# Substitutions in a minibinder against an HNH endonuclease

The target, a Bacillota HNH endonuclease or possibly one domain of it: MKPHTTKRNKNFYITDGDITYLMLKNHRFAIVNTADVELIKAYTWCIEGTGYVMSRTMGNAVKLHRIIMSANKDEFVDHIDGDPLNNVRNNLRICRKQQNEFNQKIRCDNTSGYKGVSLIKKTGKYRAYINKDGKRIELGVYPNAELAAKVYNQKARELFGEYARINSIGRD

The starting 64-residue minibinder: SRRRRLMAELREEAAELLEEIFEEMEKAAKEGGDEEEVAKAFEELAERLLRFFRKKMKEIREAQ

The binder's two helices lay across target strands bearing Phe12, Ile14, Asp16, Tyr21, Met23 and Phe29, and reached loop residues His27, Asp83 and Leu85. All structures and outcomes here came from computational prediction, not from laboratory measurement.

Each mutant was built from, and compared with, the best design so far, called the reference. Substitutions were carried forward only where stated.

## 1. A14D and F53I

Binder Ala14 (helix 1) rested on target Phe29, while Phe53 (helix 2) lay against target Tyr21, Met23 and Phe29. Together, the substitutions sharply lowered predicted affinity.

No reliable binding mode emerged. A carboxylate beside the target's Phe29 ring could be costly, as could losing the binder's broad aromatic side chain.

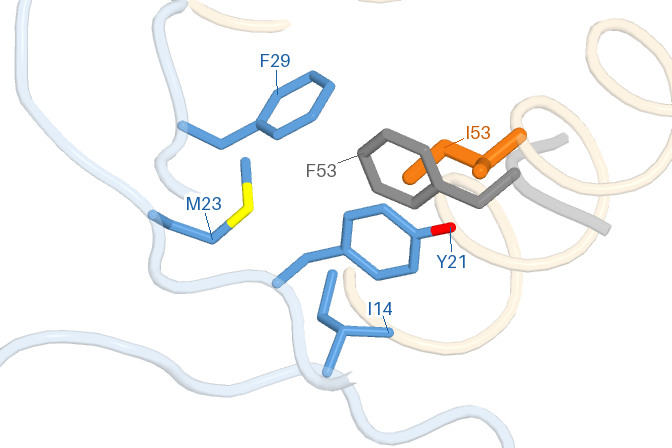
F53I near target Ile14, Tyr21, Met23 and Phe29, with the old side chain gray, the new one orange and target residues blue. In every panel, a dashed line is a polar contact in that particular model; the description keeps to bonds found in a majority of the models.

## 2. R4W and A15F

In helix 1, Arg4 grazed target Asp81 and Ala15 grazed target His27. Predicted binding moved steeply downward.

The mutant could not be placed confidently. Either new ring may have crowded the target, though such faint original contacts explain little.

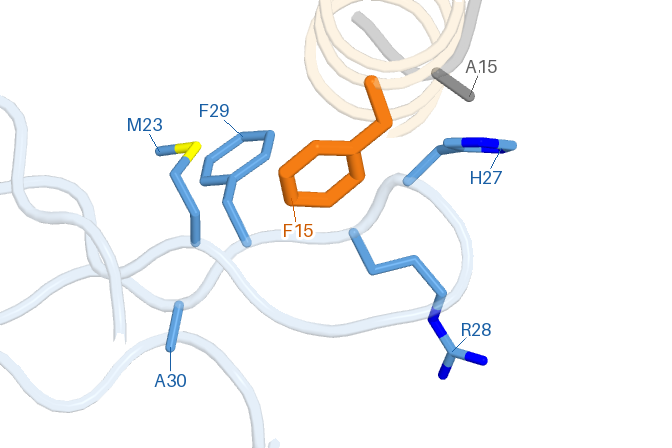
A15F, laid onto the reference's pose, near target His27, Arg28 and Phe29.

## 3. R11I and R54P

Binder Arg11 hydrogen-bonded to the target's Phe29 backbone, lay against Phe29 and Leu85, and formed a salt bridge with Asp83. Arg54 formed another with target Asp16. Compared with the reference, this pair was predicted to reduce affinity greatly.

The complex was left uncertain. Neither replacement can form a salt bridge, and proline probably also disturbed helix 2.

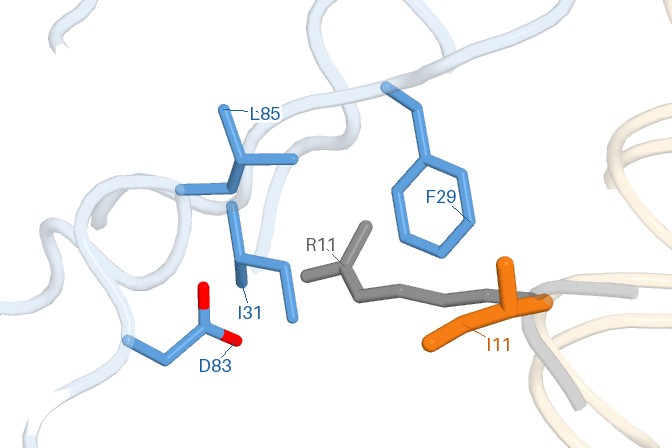
R11I, laid onto the reference's pose, near target Phe29, Asp83 and Leu85.

## 4. L49Y and L50N

Both helix 2 leucines touched target Ile14, and Leu50 also reached target Asp16. The mutant was expected to bind far less avidly than the reference.

No dependable pose was found. Tyrosine adds bulk and asparagine adds polarity, either of which might spoil the hydrophobic fit.

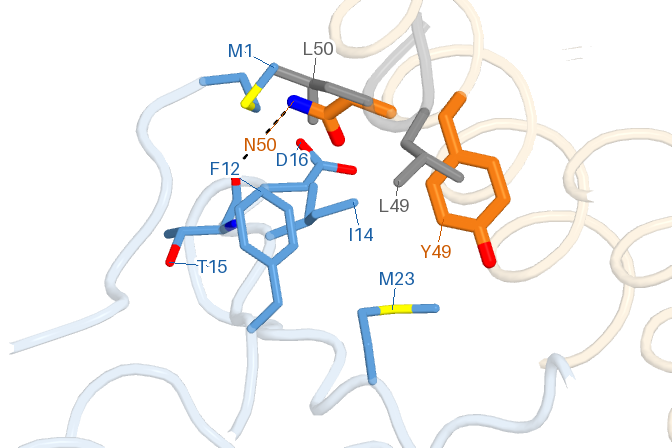
L49Y and L50N near target Phe12, Ile14, Thr15 and Asp16.

## 5. R11M and L49F

Binder Arg11 linked target Phe29, Asp83 and Leu85, while Leu49 sat on target Ile14. These substitutions lowered modelled affinity drastically.

The binder's placement was unresolved. Methionine keeps a long nonpolar stem but lacks arginine's charged tip, a plausible loss, although the bulkier binder Phe49 may share the blame.

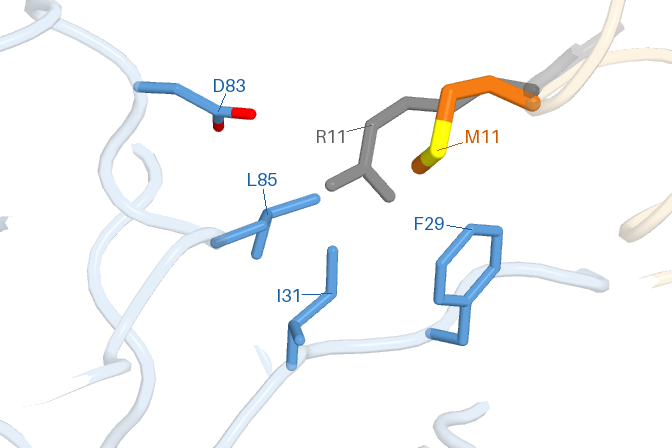
R11M, laid onto the reference's pose, near target Phe29, Asp83 and Leu85.

## 6. F22Y and A39D

Phe22 in helix 1 leaned on target His27, whereas Ala39 in helix 2 had no steady partner. The direction of predicted binding was upward, and this mutant became the reference.

Binder Tyr22 kept the His27 contact, Asp39 found no lasting partner, and Ala46 lost touch with target Phe12. These contacts did not explain the gain.

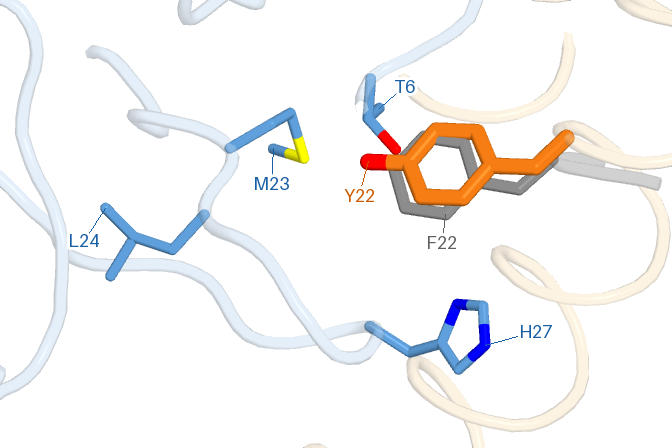
F22Y near target Met23, Leu24 and His27.

## 7. R4P and L49R

Binder Arg4 now hydrogen-bonded to the target's Asp81 backbone, and Leu49 touched target Phe12 and Ile14. The pair was predicted to reduce affinity severely.

No convincing complex formed. Proline cannot donate that hydrogen bond, and arginine presumably brought an unwelcome charge to a nonpolar patch.

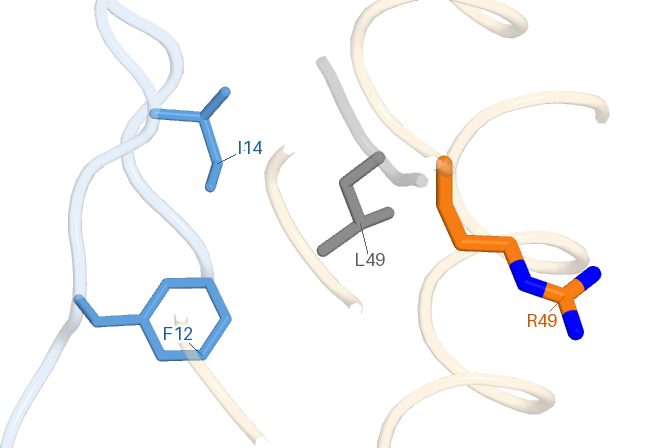
L49R, laid onto the reference's pose, near target Phe12 and Ile14.

## 8. Y22L and E26D

Binder Tyr22 rested against target His27, while Glu26, further along helix 1, made no persistent contact. This mutant was expected to bind less avidly than the reference.

Binder Leu22 only brushed His27 and Asp26 remained unpaired, although Phe42 gained contact with target Phe12. Losing the flat ring at position 22 may have been the cost.

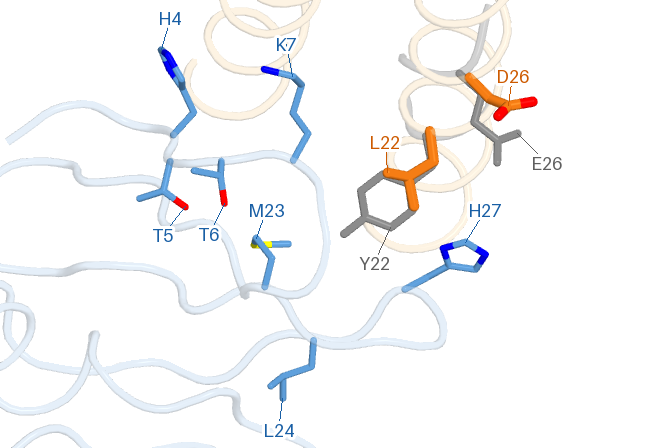
Y22L and E26D near target Lys7, Met23 and His27.

## 9. E19Q and L50Q

Binder Glu19 touched target His27, and Leu50 lay on target Ile14 and Asp16. The two glutamines lowered predicted affinity substantially.

Gln19 kept its contact. Gln50 still met Ile14 but traded Asp16 for a hydrogen bond to the target's Thr15 backbone. As with asparagine earlier, a polar amide may have been a poor substitute for leucine.

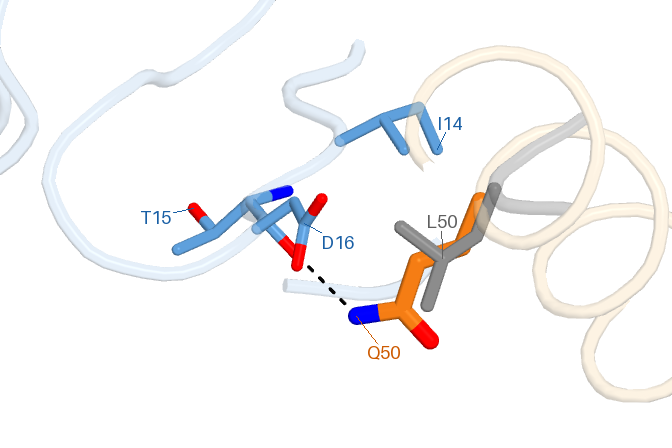
L50Q near target Ile14, Thr15 and Asp16.

## 10. Y22A and F53L

Binder Tyr22 met target His27, and Phe53 spanned target Tyr21, Met23 and Phe29. Computed binding went sharply downward.

Ala22 scarcely reached His27, and Leu53 lost Met23. The binder shifted, separating its Ala14 from target Phe29 and its Leu49 from target Phe12. Two smaller side chains probably left the interface underfilled.

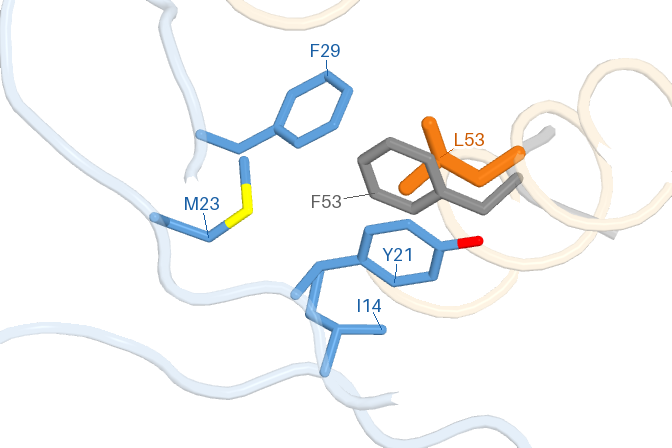
F53L near target Ile14, Tyr21, Met23 and Phe29.

## 11. R4K and E19K

Binder Arg4 donated a hydrogen bond to the target's Asp81 backbone, and Glu19 lay against target His27. The lysine pair was predicted to enhance affinity, and this mutant became the reference.

Lys19 still touched His27, but Lys4 only grazed Asp81, and binder Tyr22 lost its close contact with His27. The contacts offered no clear reason for the improvement.

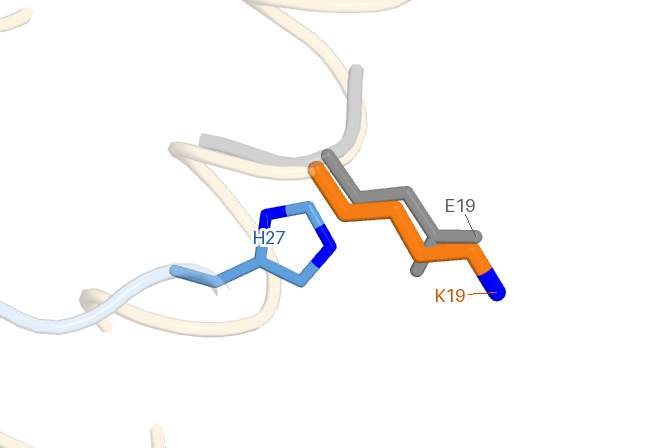
E19K beside target His27.

## 12. R11M and L49M

Binder Arg11 still held target Phe29, Asp83 and Leu85, with Leu49 on target Phe12 and Ile14. The double methionine mutant was expected to bind much less avidly.

It had no trustworthy pose. R11M had now fared badly even alongside a conservative change at position 49, which suggested, without proving, that arginine's polar tip mattered.

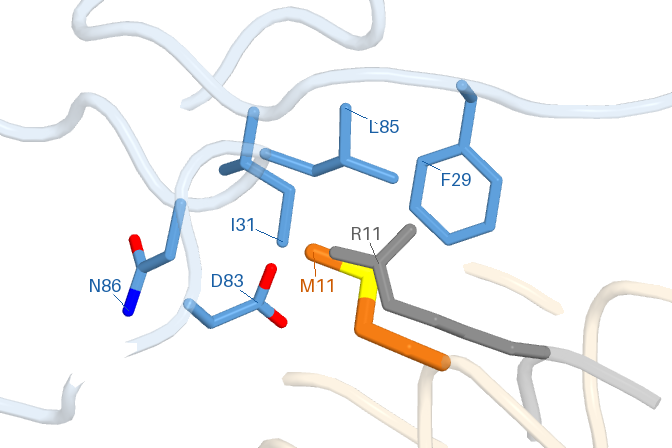
R11M near target Phe29, Asp83 and Leu85.

## 13. R11Q and F42V

Binder Arg11 paired with target Asp83 beside Phe29 and Leu85, while Phe42 in helix 2 touched target Met1. These changes greatly lowered modelled affinity.

Gln11 kept the backbone hydrogen bond and both packing contacts, and added a hydrogen bond to target Arg28, but the salt bridge vanished. Val42 only skimmed target Phe12. The binder moved, its Met7 leaving target Phe29 and its Leu49 exchanging target Phe12 for Met23. Hydrogen bonding may not replace charge at position 11, though F42V could also have contributed.

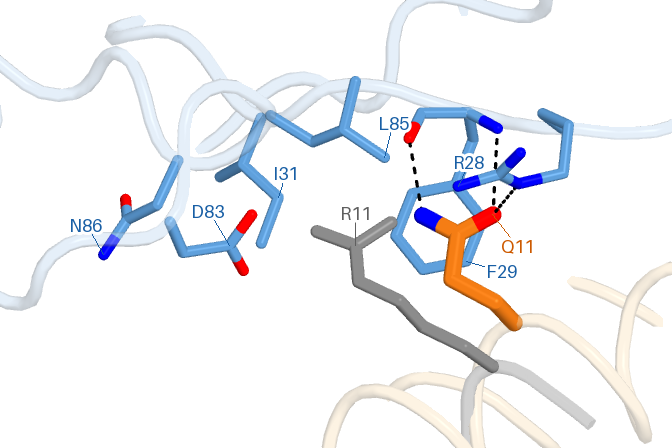
R11Q near target Arg28, Phe29, Asp83 and Leu85.

## 14. L18M and R54F

Leu18 in helix 1 sat on target Met23 and His27, and Arg54 formed its salt bridge with target Asp16. Predicted binding turned strongly downward.

Met18 additionally reached target Arg28, but Phe54 had no steady partner. In the shifted pose, binder Phe42 gained target Phe12 and Phe53 gained target Ile14, while Leu50 lost target Asp16. The extra packing apparently could not offset the broken salt bridge.

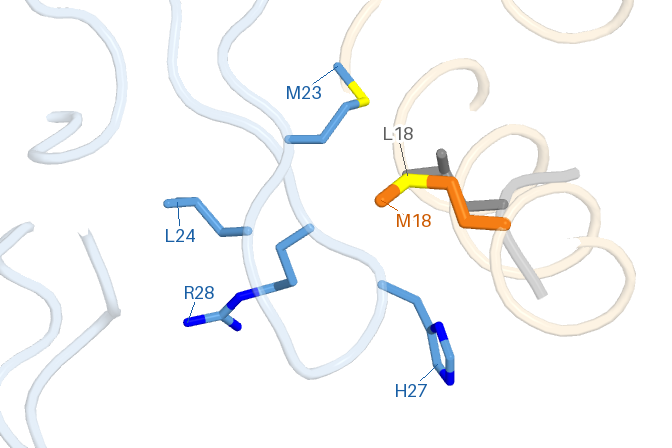
L18M near target Met23, His27 and Arg28.

## 15. E26D and L45R

Neither Glu26 in helix 1 nor Leu45 in helix 2 contacted the target consistently. The pair was predicted to enhance affinity, and this mutant became the reference.

The binder repositioned. Its Asp26 formed salt bridges with target Lys7 and Arg8, and its Asp39 with target Lys10. Binder Phe42 settled on target Phe12 and Ile14 as Leu49 left Phe12, and Arg45 stayed unpaired. Charge pairing with this basic loop probably helped, but E26D made no such bridges in mutant 8, so it could not take sole credit.

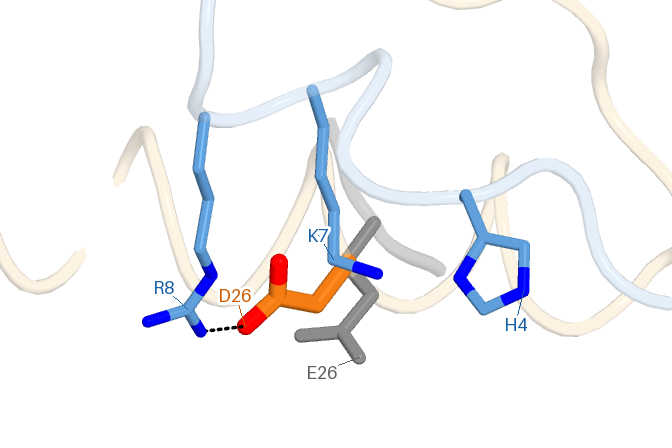
E26D near target His4, Lys7 and Arg8.

## 16. R3K and A41I

Arg3 in helix 1 and Ala41 in helix 2 both lacked stable target contacts. The mutant was expected to bind about as avidly as the reference, which was retained.

Neither new side chain engaged the target, which probably explained the tolerance.

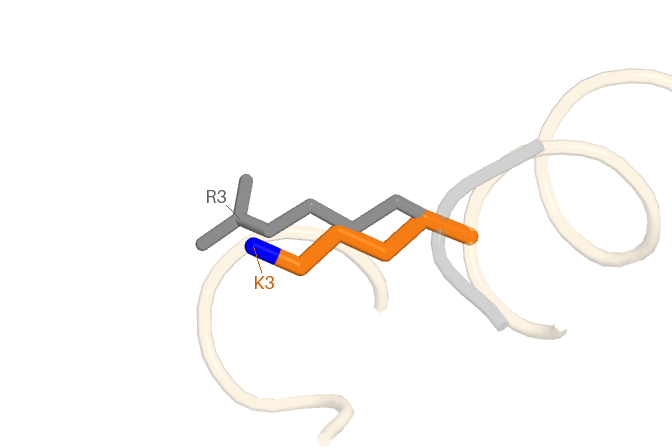
R3K, with no target residue close enough to draw.

## 17. A14R and Y22H

Binder Ala14 sat against target Phe29, while Tyr22 lightly brushed target Phe12, Met23 and His27. The substitutions steeply lowered predicted affinity.

No pose was well supported. Like aspartate earlier, arginine may have been too large and charged for position 14, though the histidine's effect could not be separated.

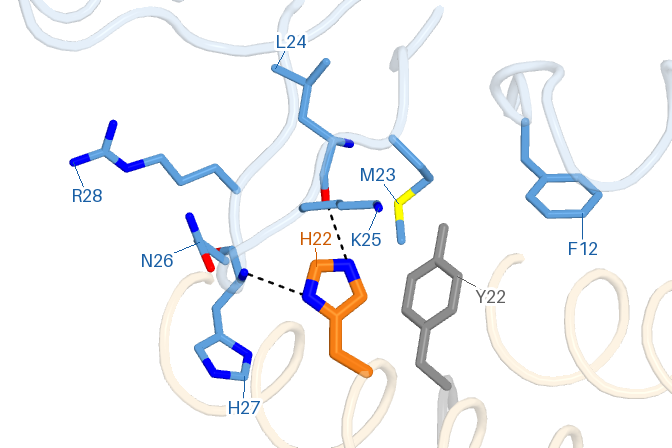
Y22H near target Phe12, Met23 and His27.

## What the predictions favor

The best design overall was mutant 15: SRRKRLMAELREEAAELLKEIYEEMDKAAKEGGDEEEVDKAFEERAERLLRFFRKKMKEIREAQ

It carried R4K, E19K, F22Y, E26D, A39D and L45R, had a confidently modelled interface, and was predicted to bind far better than the starting design.

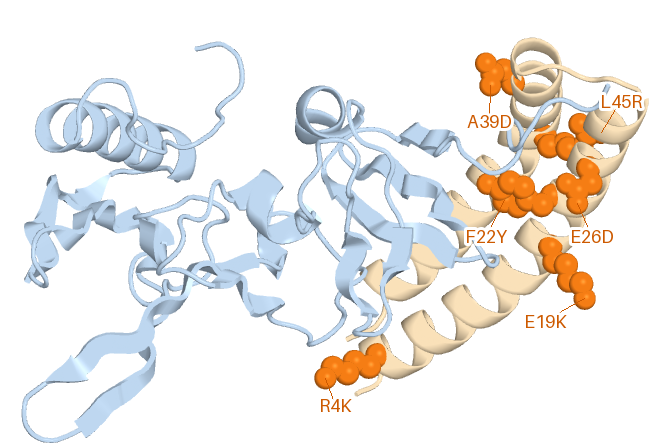
The final complex, with the target pale blue, the binder pale orange and side chains differing from the start as orange spheres.

Because substitutions came in pairs, single-position preferences remain inferences. The predictions favor a nonpolar center: binder Leu10 and a small Ala14 on target Phe29, Leu18 on target Met23, Leu49 and Leu50 on target Ile14, and aromatic Phe42 and Phe53 covering the target strands. Phenylalanine or tyrosine seems preferable at binder position 22, despite its light final contacts.

Around that center, the predictions favor complementary charges: binder Arg11 with target Asp83, Arg54 with target Asp16, and Asp26 and Asp39 facing the target's basic Lys7, Arg8 and Lys10. Lysines suit binder positions 4 and 19, the former hydrogen-bonding to the target's Asp81 backbone in the final model.

The changes to avoid in the binder, on these predictions, are replacing Arg11 or Arg54, shrinking Phe53, putting prolines in the helices, and bringing charge, polarity or extra bulk to positions 14, 49 and 50.